# Antibody mutations against an AlpA family regulator

An arginine on a loop between two strands was the most distinctive residue of this site, touched by both chains of the starting antibody Fv. The target was an AlpA family transcriptional regulator from Gammaproteobacteria. Nothing here was measured: every structure and every effect on binding was a model's prediction.

Target sequence: MQLIKLPEVLKMVPVGKTTWYGLINSKQAPAPIQLGARSVAWDKADIEAWILKRKAANDSDLEASKN

Starting Fv: VH: QVQLPESGPRLVKPSETLSLTCSVSGESITTGPYFYTWIRQHPGKGLEWIGNINKLGTANYSPSLKTRLTISIDTSKNQFYLRLNSATAADTAVYYCARFQPTSDIDPDDDEEPVVWGQGTTVTVSS VL: DIVMTQSPLSLPVTPGEPASISCRSSQSLVDSDGDNYLDWYLQKPGQSPQLLIYLASERDSGVPDRFSGSGSGTYFTLKISRVEAEDVGVYYCMQSFSPIATFGQGTKVEIK

Computed backbone of the complex, before any changes:
């Protein structure tokens, strides 16, 4: 398991901080893990899986539009 | 502006439960992944970190208080709470609530305060 | 828990002169990215504490540049290049590396 902090998450998912936490609050993105009294991180694999899930949805939409 | 007024009884009898409320105003507790924190200061002494809680209800407690301490949160009321059982005179202190932003989230270019403190409330434990 | 030890505990200063406060932790506060989870706070007389420095060396917005933090691992320093009358109060370091945060004992800075 590799844990990554917000700056690295936002490099992988190039959205703003407010947008990212909005997605988390609406349960549309992975919630962070608490590490310390002022630190959170994400499992990198969860971020990768989330990206793949969105890619699959886009690919499905593209296949639908060809029909 | 985000504000964190503390409230609760100012006098507590020995052996009873010390209970405090922190009311968060100006922003929803569900915004961002903040650490909602209780800190106290005994008369003439330094700051003592008591514990924290996040919006999901995950709490951490100072080991010295852990056996008597409960911190809880109610996101629908935008409040979080301190309960300290079996109070003694040694629990007499000013109690602060505070909201801490994760340090990796701090952006010097935005207006968000990294730490917000309440004004503090004095609780006296006495017969 | 991580024990935080400040020195000195009392620091009388002359306005316009520099001041230096140290903070030592019983365990390293640096993570694998090189970030040190050490804050400095000032509590002015009759007020709630206020953040000065986070991540050992980063000034909070609005904090005058006469305040600077340095250090890594287990030893940290807060410096005031020229003390002003409004700088009096008690200074605290706090570690947030552990899920259980801890404060130093405080350093009382006062005008002599």
């Amino acid at each position: 398991m590799q844990l990554i902090k917000l700056p690295e998450v936002l490099k992988m998912v190039p959205v703003g901080k407010t947008t990212w936490y909005g997605l988390i609050n609406s349960k549309q993105a992975p919630a962070p893990i608490q590490l310390g009294a002022r630190s959170v991180a994400w499992d990198k694999a969860d971020i990768e899986a989330w990206i793949l899930k969105r890619k699959a949805a886009n690919d499905s939409d593209l296949e639908a539009s060809k029909n | 502006q985000v504000q964190l007024p503390e409230s609760g009884p100012r006098l507590v009898k020995p052996s009873e439960t010390l209970s405090l409320t922190c009311s968060v105003s100006g922003e929803s507790i569900t915004t961002g992944p903040y650490f909602y924190t209780w800190i106290r200061q005994h008369p003439g002494k330094g700051l003592e970190w008591i514990g924290n809680i996040n919006k999901l209800g995950t709490a951490n407690y100072s080991p010295s208080l852990k056996t008597r301490l409960t911190i809880s949160i109610d996101t629908s009321k935008n409040q979080f709470y301190l309960r300290l059982n079996s109070a003694t005179a040694a629990d007499t202190a000013v109690y602060y609530c505070a909201r801490f932003q994760p340090t990796s989230d701090i952006d010097p270019d935005d207006d968000e305060e990294p730490v917000v403190w309440g004004q503090g409330t004095t609780v006296t434990v006495s017969s | 828990d991580i024990v935080m030890t400040q020195s000195p505990l009392s620091l009388p200063v002359t306005p316009g002169e520099p001041a230096s406060i140290s903070c030592r932790s019983s365990q390293s506060l640096v993570d694998s990215d090189g970030d040190n989870y050490l804050d400095w706070y000032l509590q002015k007389p009759g007020q709630s504490p206020q953040l000065l420095i986070y991540l050992a060396s980063e000034r909070d917005s609005g904090v005058p540049d006469r305040f600077s933090g340095s250090g890594s691992g287990t030893y940290f320093t807060l410096k005031i290049s020229r003390v002003e009358a409004e700088d009096v109060g008690v200074y605290y370091c706090m570690q947030s590396f552990s899920p259980i945060a801890t404060f130093g004992q405080g350093t009382k800075v006062e005008i002599k």

Numbering runs sequentially along each chain. I'll call antibody residues heavy or light; the others belong to the target. The parent is the best design so far.

At the outset, target R38 formed a salt bridge with light D39 and lay against heavy F35 and F100. Acidic residues in CDR-L1 faced target K5, and others in CDR-H3 faced target K17.

1. For light S96L, the prediction was weaker binding than the parent's. This CDR-L3 serine had rested against target A37 and R38, sharing a backbone hydrogen bond with A37. The mutant could not be placed reliably, so its contacts offered no explanation, and we kept the starting design.

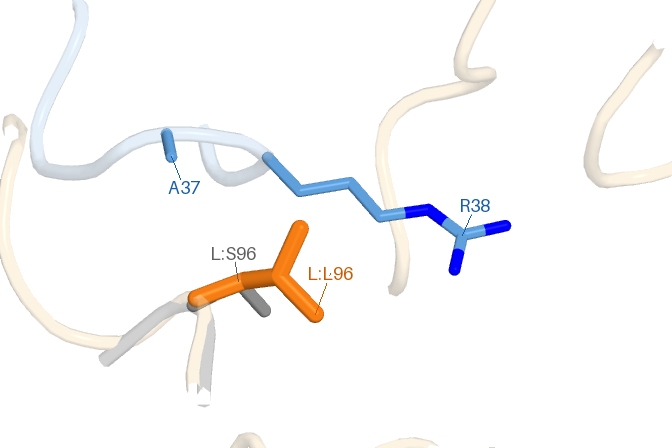
Light S96L beside target A37 and R38, with the old side chain gray, the new one orange and target residues blue. The close-ups each come from a single predicted structure, whose polar contacts are dashed; the text counts only contacts that most of the models share.

2. Light Y37Q appeared highly beneficial to predicted binding. The CDR-L1 tyrosine had hydrogen-bonded to target K5 and leaned on S39, whereas glutamine only grazed those residues and R38. Light D35 lost its salt bridge to K5, but hydrogen bonds formed from heavy N60 to Q34 and from the heavy P114 backbone to R38. Perhaps removing the ring let the target settle better between the chains. This mutant became the parent.

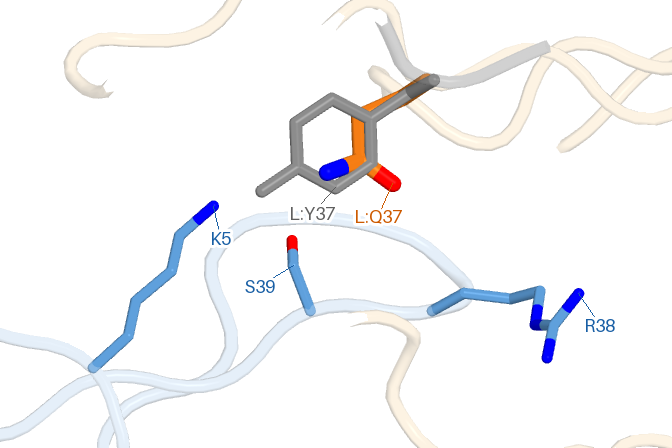
Light Y37Q with target K5, R38 and S39.

3. After heavy P33F+Q101A+E113P, the modelled interface was plausibly more stable. In CDR-H1, proline had touched only target Y21; phenylalanine also reached P32 and V40, a hydrophobic patch suited to a ring. In CDR-H3, alanine preserved the backbone hydrogen bond to R38, and heavy position 113 had no lasting contact before or after. Heavy T30 and K55 gained contacts, while heavy D110 lost its salt bridge and heavy P114 its hydrogen bond. No mutation could be credited alone, and all three went forward.

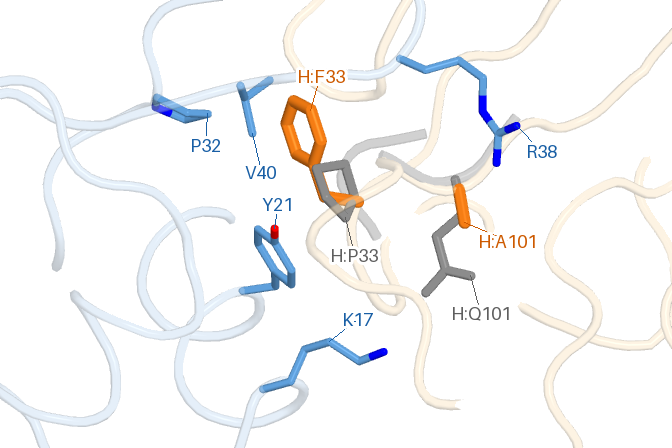
Heavy P33F+Q101A with target K17, Y21, P32, R38 and V40.

4. Once heavy F35G+N60D+D105I was introduced, the Fv became a far weaker predicted binder. Heavy F35 had covered target Q34 and A37 through V40, heavy N60 had hydrogen-bonded to Q34, and heavy D105 had nestled among L6, K17 and Y21, hydrogen-bonding to the last two. Glycine offers no ring and isoleucine no polar side chain, but with no dependable pose the cause remained uncertain. The parent stayed.

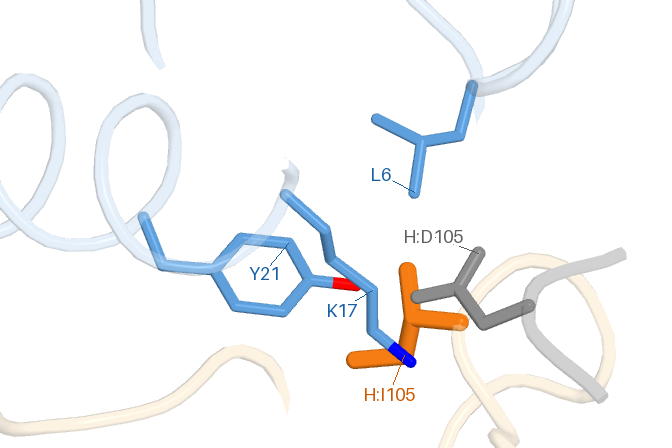
Heavy D105I with target L6, K17 and Y21.

5. For heavy A101D+D105F with light S98P, the computed verdict was much weaker binding. All three original residues had made backbone hydrogen bonds, to target R38, K17 and A37 respectively. Proline restricts the backbone, and phenylalanine cannot reproduce aspartate's hydrogen bond to Y21. Either might have mattered, but no trustworthy complex emerged, and the mutant was dropped.

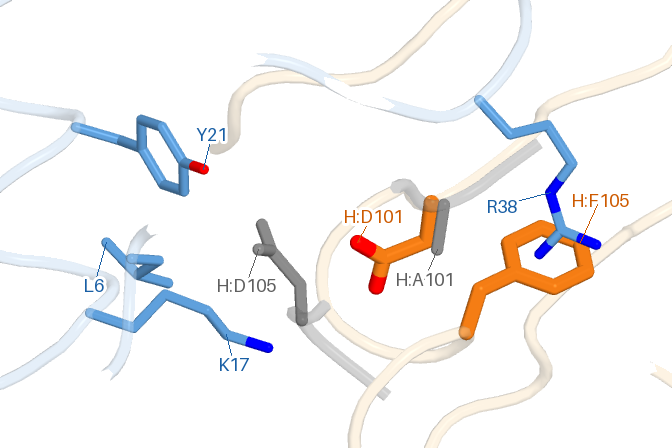
Heavy D105F+A101D laid onto the parent's pose, with target L6, K17, Y21 and R38.

6. Heavy A101W appeared detrimental to modelled binding. The backbone hydrogen bond to target R38 survived, and heavy P102 gained contact with V40. However, heavy F35, L56 and D105 lost their packing against S39, I24 and L6 respectively, suggesting that the bulky indole disturbed the wider fit. We kept alanine.

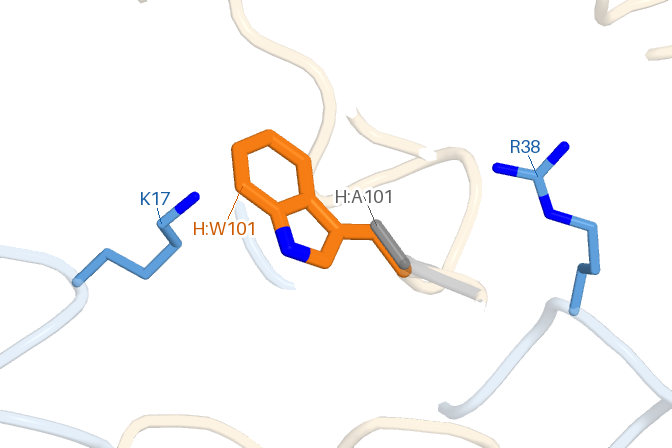
Heavy A101W with target K17 and R38.

7. After heavy N52R+V115H, the interface was predicted to be far less stable. Both positions had only brushed the target; now arginine hydrogen-bonded to Q34, and histidine lay against R38 and hydrogen-bonded to it. Meanwhile, heavy E112 lost its salt bridge to K17 and light P99 its contact with G36. Extra bulk and positive charge near a basic loop may have outweighed the new bonds. Neither mutation was kept.

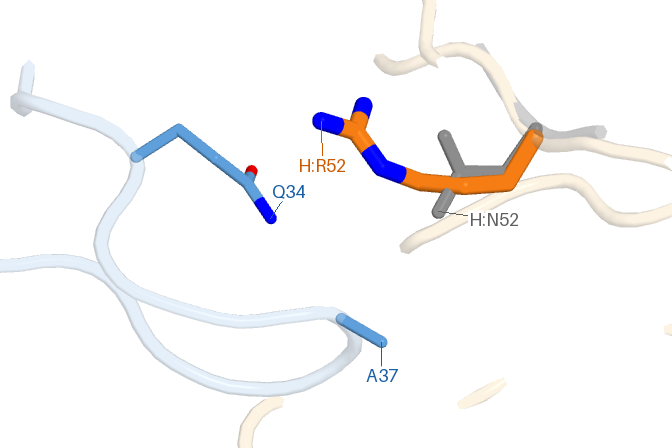
Heavy N52R with target Q34 and A37.

8. With heavy F35W+N52Q and light A101W, the Fv became a weaker binder in the model. Heavy position 35 traded broad packing for a hydrogen bond to the target A37 backbone, and heavy position 52 lost its faint contacts. Light W101 pressed on R38, where alanine had skimmed A37. The pose shifted, possibly to accommodate two indoles, and heavy F33 lost V40. The parent remained.

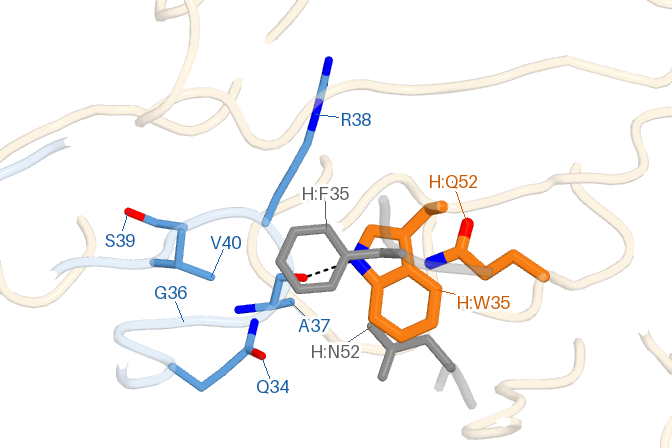
Heavy F35W+N52Q with target Q34 and G36 through V40.

9. For heavy G32D+F100M, the prediction was improved binding. The CDR-H1 glycine had scarcely reached target Y21; aspartate lay against K17 and T18 and hydrogen-bonded to T18, a reasonable match for a polar, basic stretch of helix. Methionine maintained the phenylalanine's contact with R38. Heavy N52 gained a hydrogen bond to the A37 backbone, although heavy L56 lost its packing on I24 and heavy E112 its bridge to K17. The mutations were never separated, and both entered the new parent.

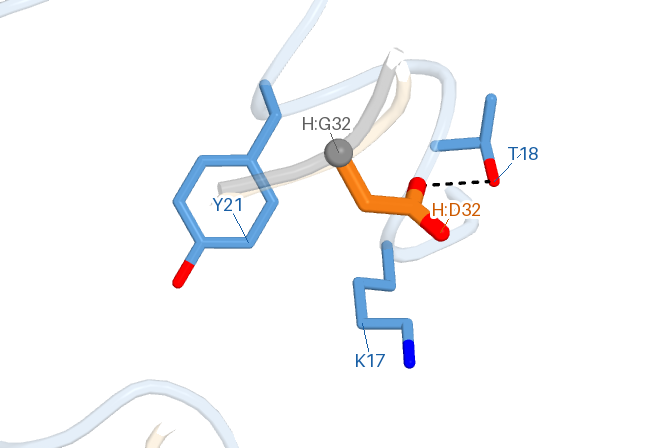
Heavy G32D with target K17, T18 and Y21.

10. Heavy P102D with light P99S+A101I appeared detrimental to predicted binding. The aspartate replaced a marginal R38 contact with a salt bridge to target K5 and a hydrogen bond to the V40 backbone, while isoleucine packed more fully against A37. But serine gave up the light proline's packing on L35 and G36, and heavy T103 lost its backbone pairing with R38. Those losses may have outweighed the gains, and the mutant was set aside.

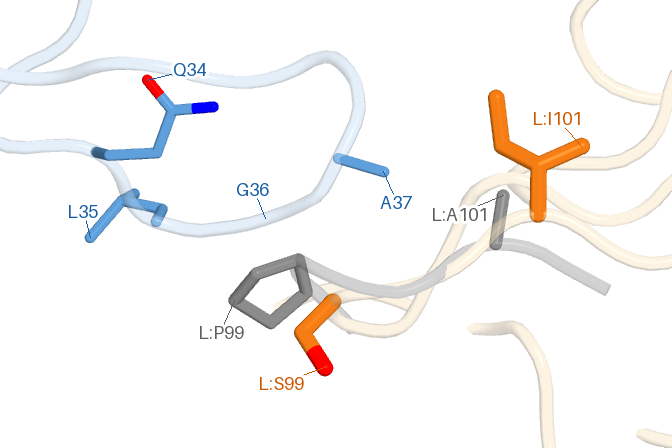
Light P99S+A101I with target Q34, L35, G36 and A37.

11. After heavy T30N with light D31R+D33P, the modelled interface was plausibly as stable as before. Heavy position 30 exchanged packing on target N25 for a backbone hydrogen bond. Both light positions lost their salt bridges to K5: arginine turned to L35 and S39, and proline made no lasting contact. Light D35 regained its bridge to K5, which may have compensated. We stayed with the parent.

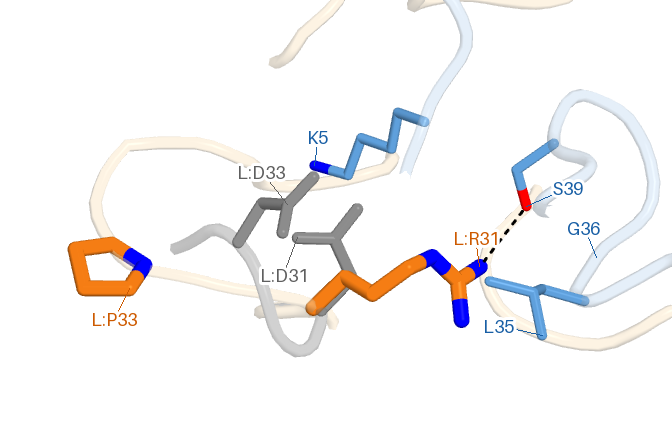
Light D31R+D33P with target K5, L35, G36 and S39.

12. Once heavy L56E and light D31V were introduced, predicted binding was neither tighter nor weaker. The CDR-H2 leucine had grazed target I24, A31 and P32, whereas glutamate formed a salt bridge with K27. Valine surrendered the light chain's bridge from position 31 to K5. One ion pair may have offset the other, and neither mutation went forward.

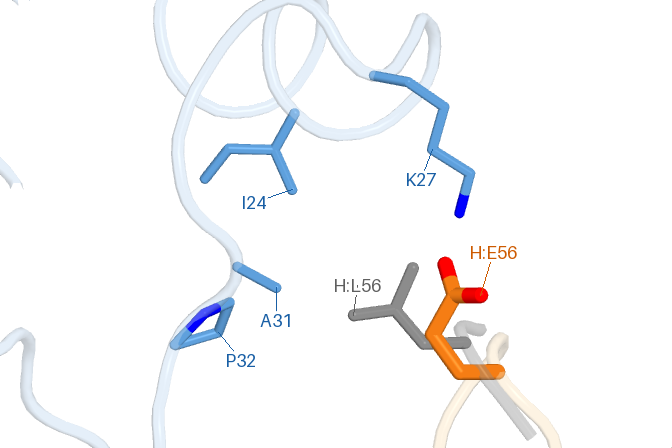
Heavy L56E with target I24, K27, A31 and P32.

13. For heavy F35A with light D33Y, the computed verdict was weaker binding. Alanine reduced the ring's broad footprint to a glancing contact with target A37, and heavy N52 and N60 lost their hydrogen bonds. Tyrosine still rested on K5 but could not form a salt bridge. Lost packing, lost charge or both could have been responsible. The parent stood.

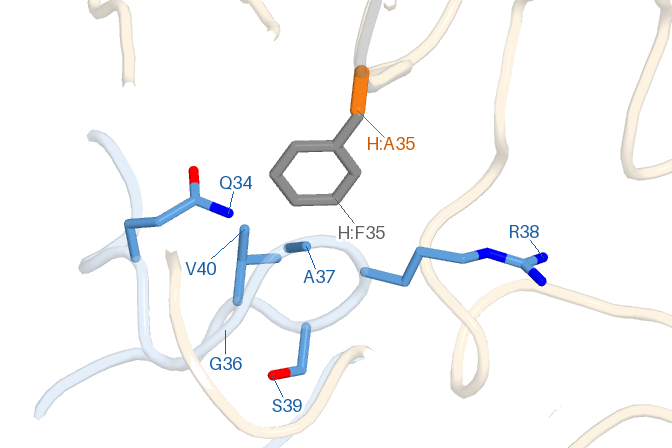
Heavy F35A with target Q34 and G36 through V40.

14. Heavy D110E with light D31S appeared inconsequential for predicted binding. The longer CDR-H3 acid turned a faint contact with target K17 into a salt bridge, while serine lost the bridge to K5. Again this looked like an even trade, and we kept the parent.

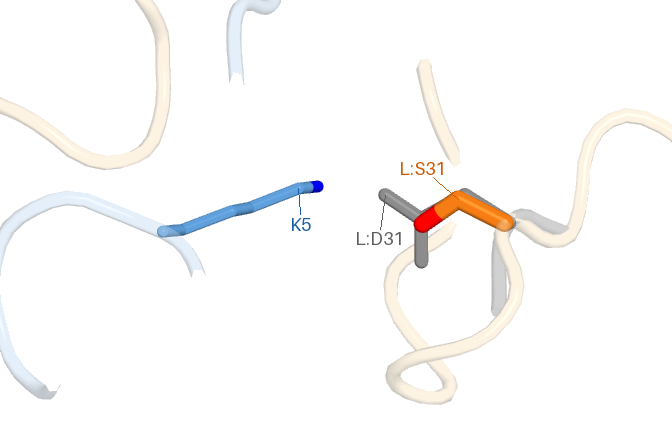
Light D31S with target K5.

15. After heavy F35W with light S96Y, the modelled interface was plausibly less stable. Tryptophan retained most of the phenylalanine's contacts but missed target S39, and tyrosine preserved the serine's contacts with A37 and R38. Elsewhere, heavy T103 and D105 each lost a hydrogen bond, hinting that the larger side chains strained the surrounding fit. The mutant was not retained.

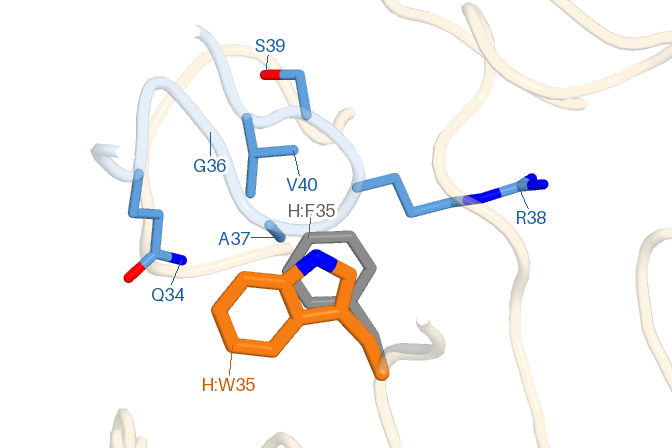
Heavy F35W with target Q34 and G36 through V40.

The best design overall was therefore mutant 9, carrying light Y37Q and heavy G32D+P33F+F100M+Q101A+E113P. It was predicted to bind far better than the start, with a confidently modelled interface.

Final Fv: VH: QVQLPESGPRLVKPSETLSLTCSVSGESITTDFYFYTWIRQHPGKGLEWIGNINKLGTANYSPSLKTRLTISIDTSKNQFYLRLNSATAADTAVYYCARMAPTSDIDPDDDEPPVVWGQGTTVTVSS VL: DIVMTQSPLSLPVTPGEPASISCRSSQSLVDSDGDNQLDWYLQKPGQSPQLLIYLASERDSGVPDRFSGSGSGTYFTLKISRVEAEDVGVYYCMQSFSPIATFGQGTKVEIK

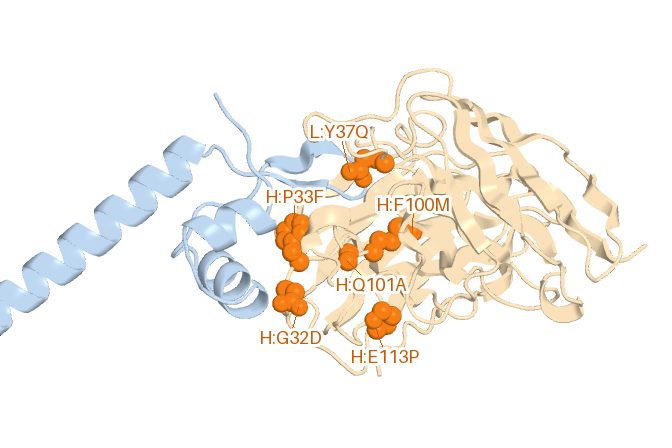
The final complex, with the target pale blue, the Fv pale orange and side chains that differ from the start as orange spheres.

So what did this target want? The predictions favored a close fit around its A37–R38 loop: phenylalanine at heavy 35, an acid at light 39, a hydrophobic side chain at heavy 100, and backbone hydrogen bonds from heavy 101 and 103 and light 96 and 98. Proline at light 99 covered the adjoining strand. Glutamine in place of tyrosine at light 37 was the only gain traced to a single mutation. Within combinations, the predictions also favored an aromatic ring at heavy 33 and aspartate at heavy 32, which joined heavy D105 against the helix bearing target K17 and Y21.

Individual salt bridges to target K5 and K17 seemed exchangeable. What the predictions discouraged was replacing heavy F35 or D105, though both were changed only alongside other residues, and adding bulk near the arginine loop, as at light 96 or heavy 101. New hydrogen bonds were no guarantee of better predicted binding when the existing fit suffered.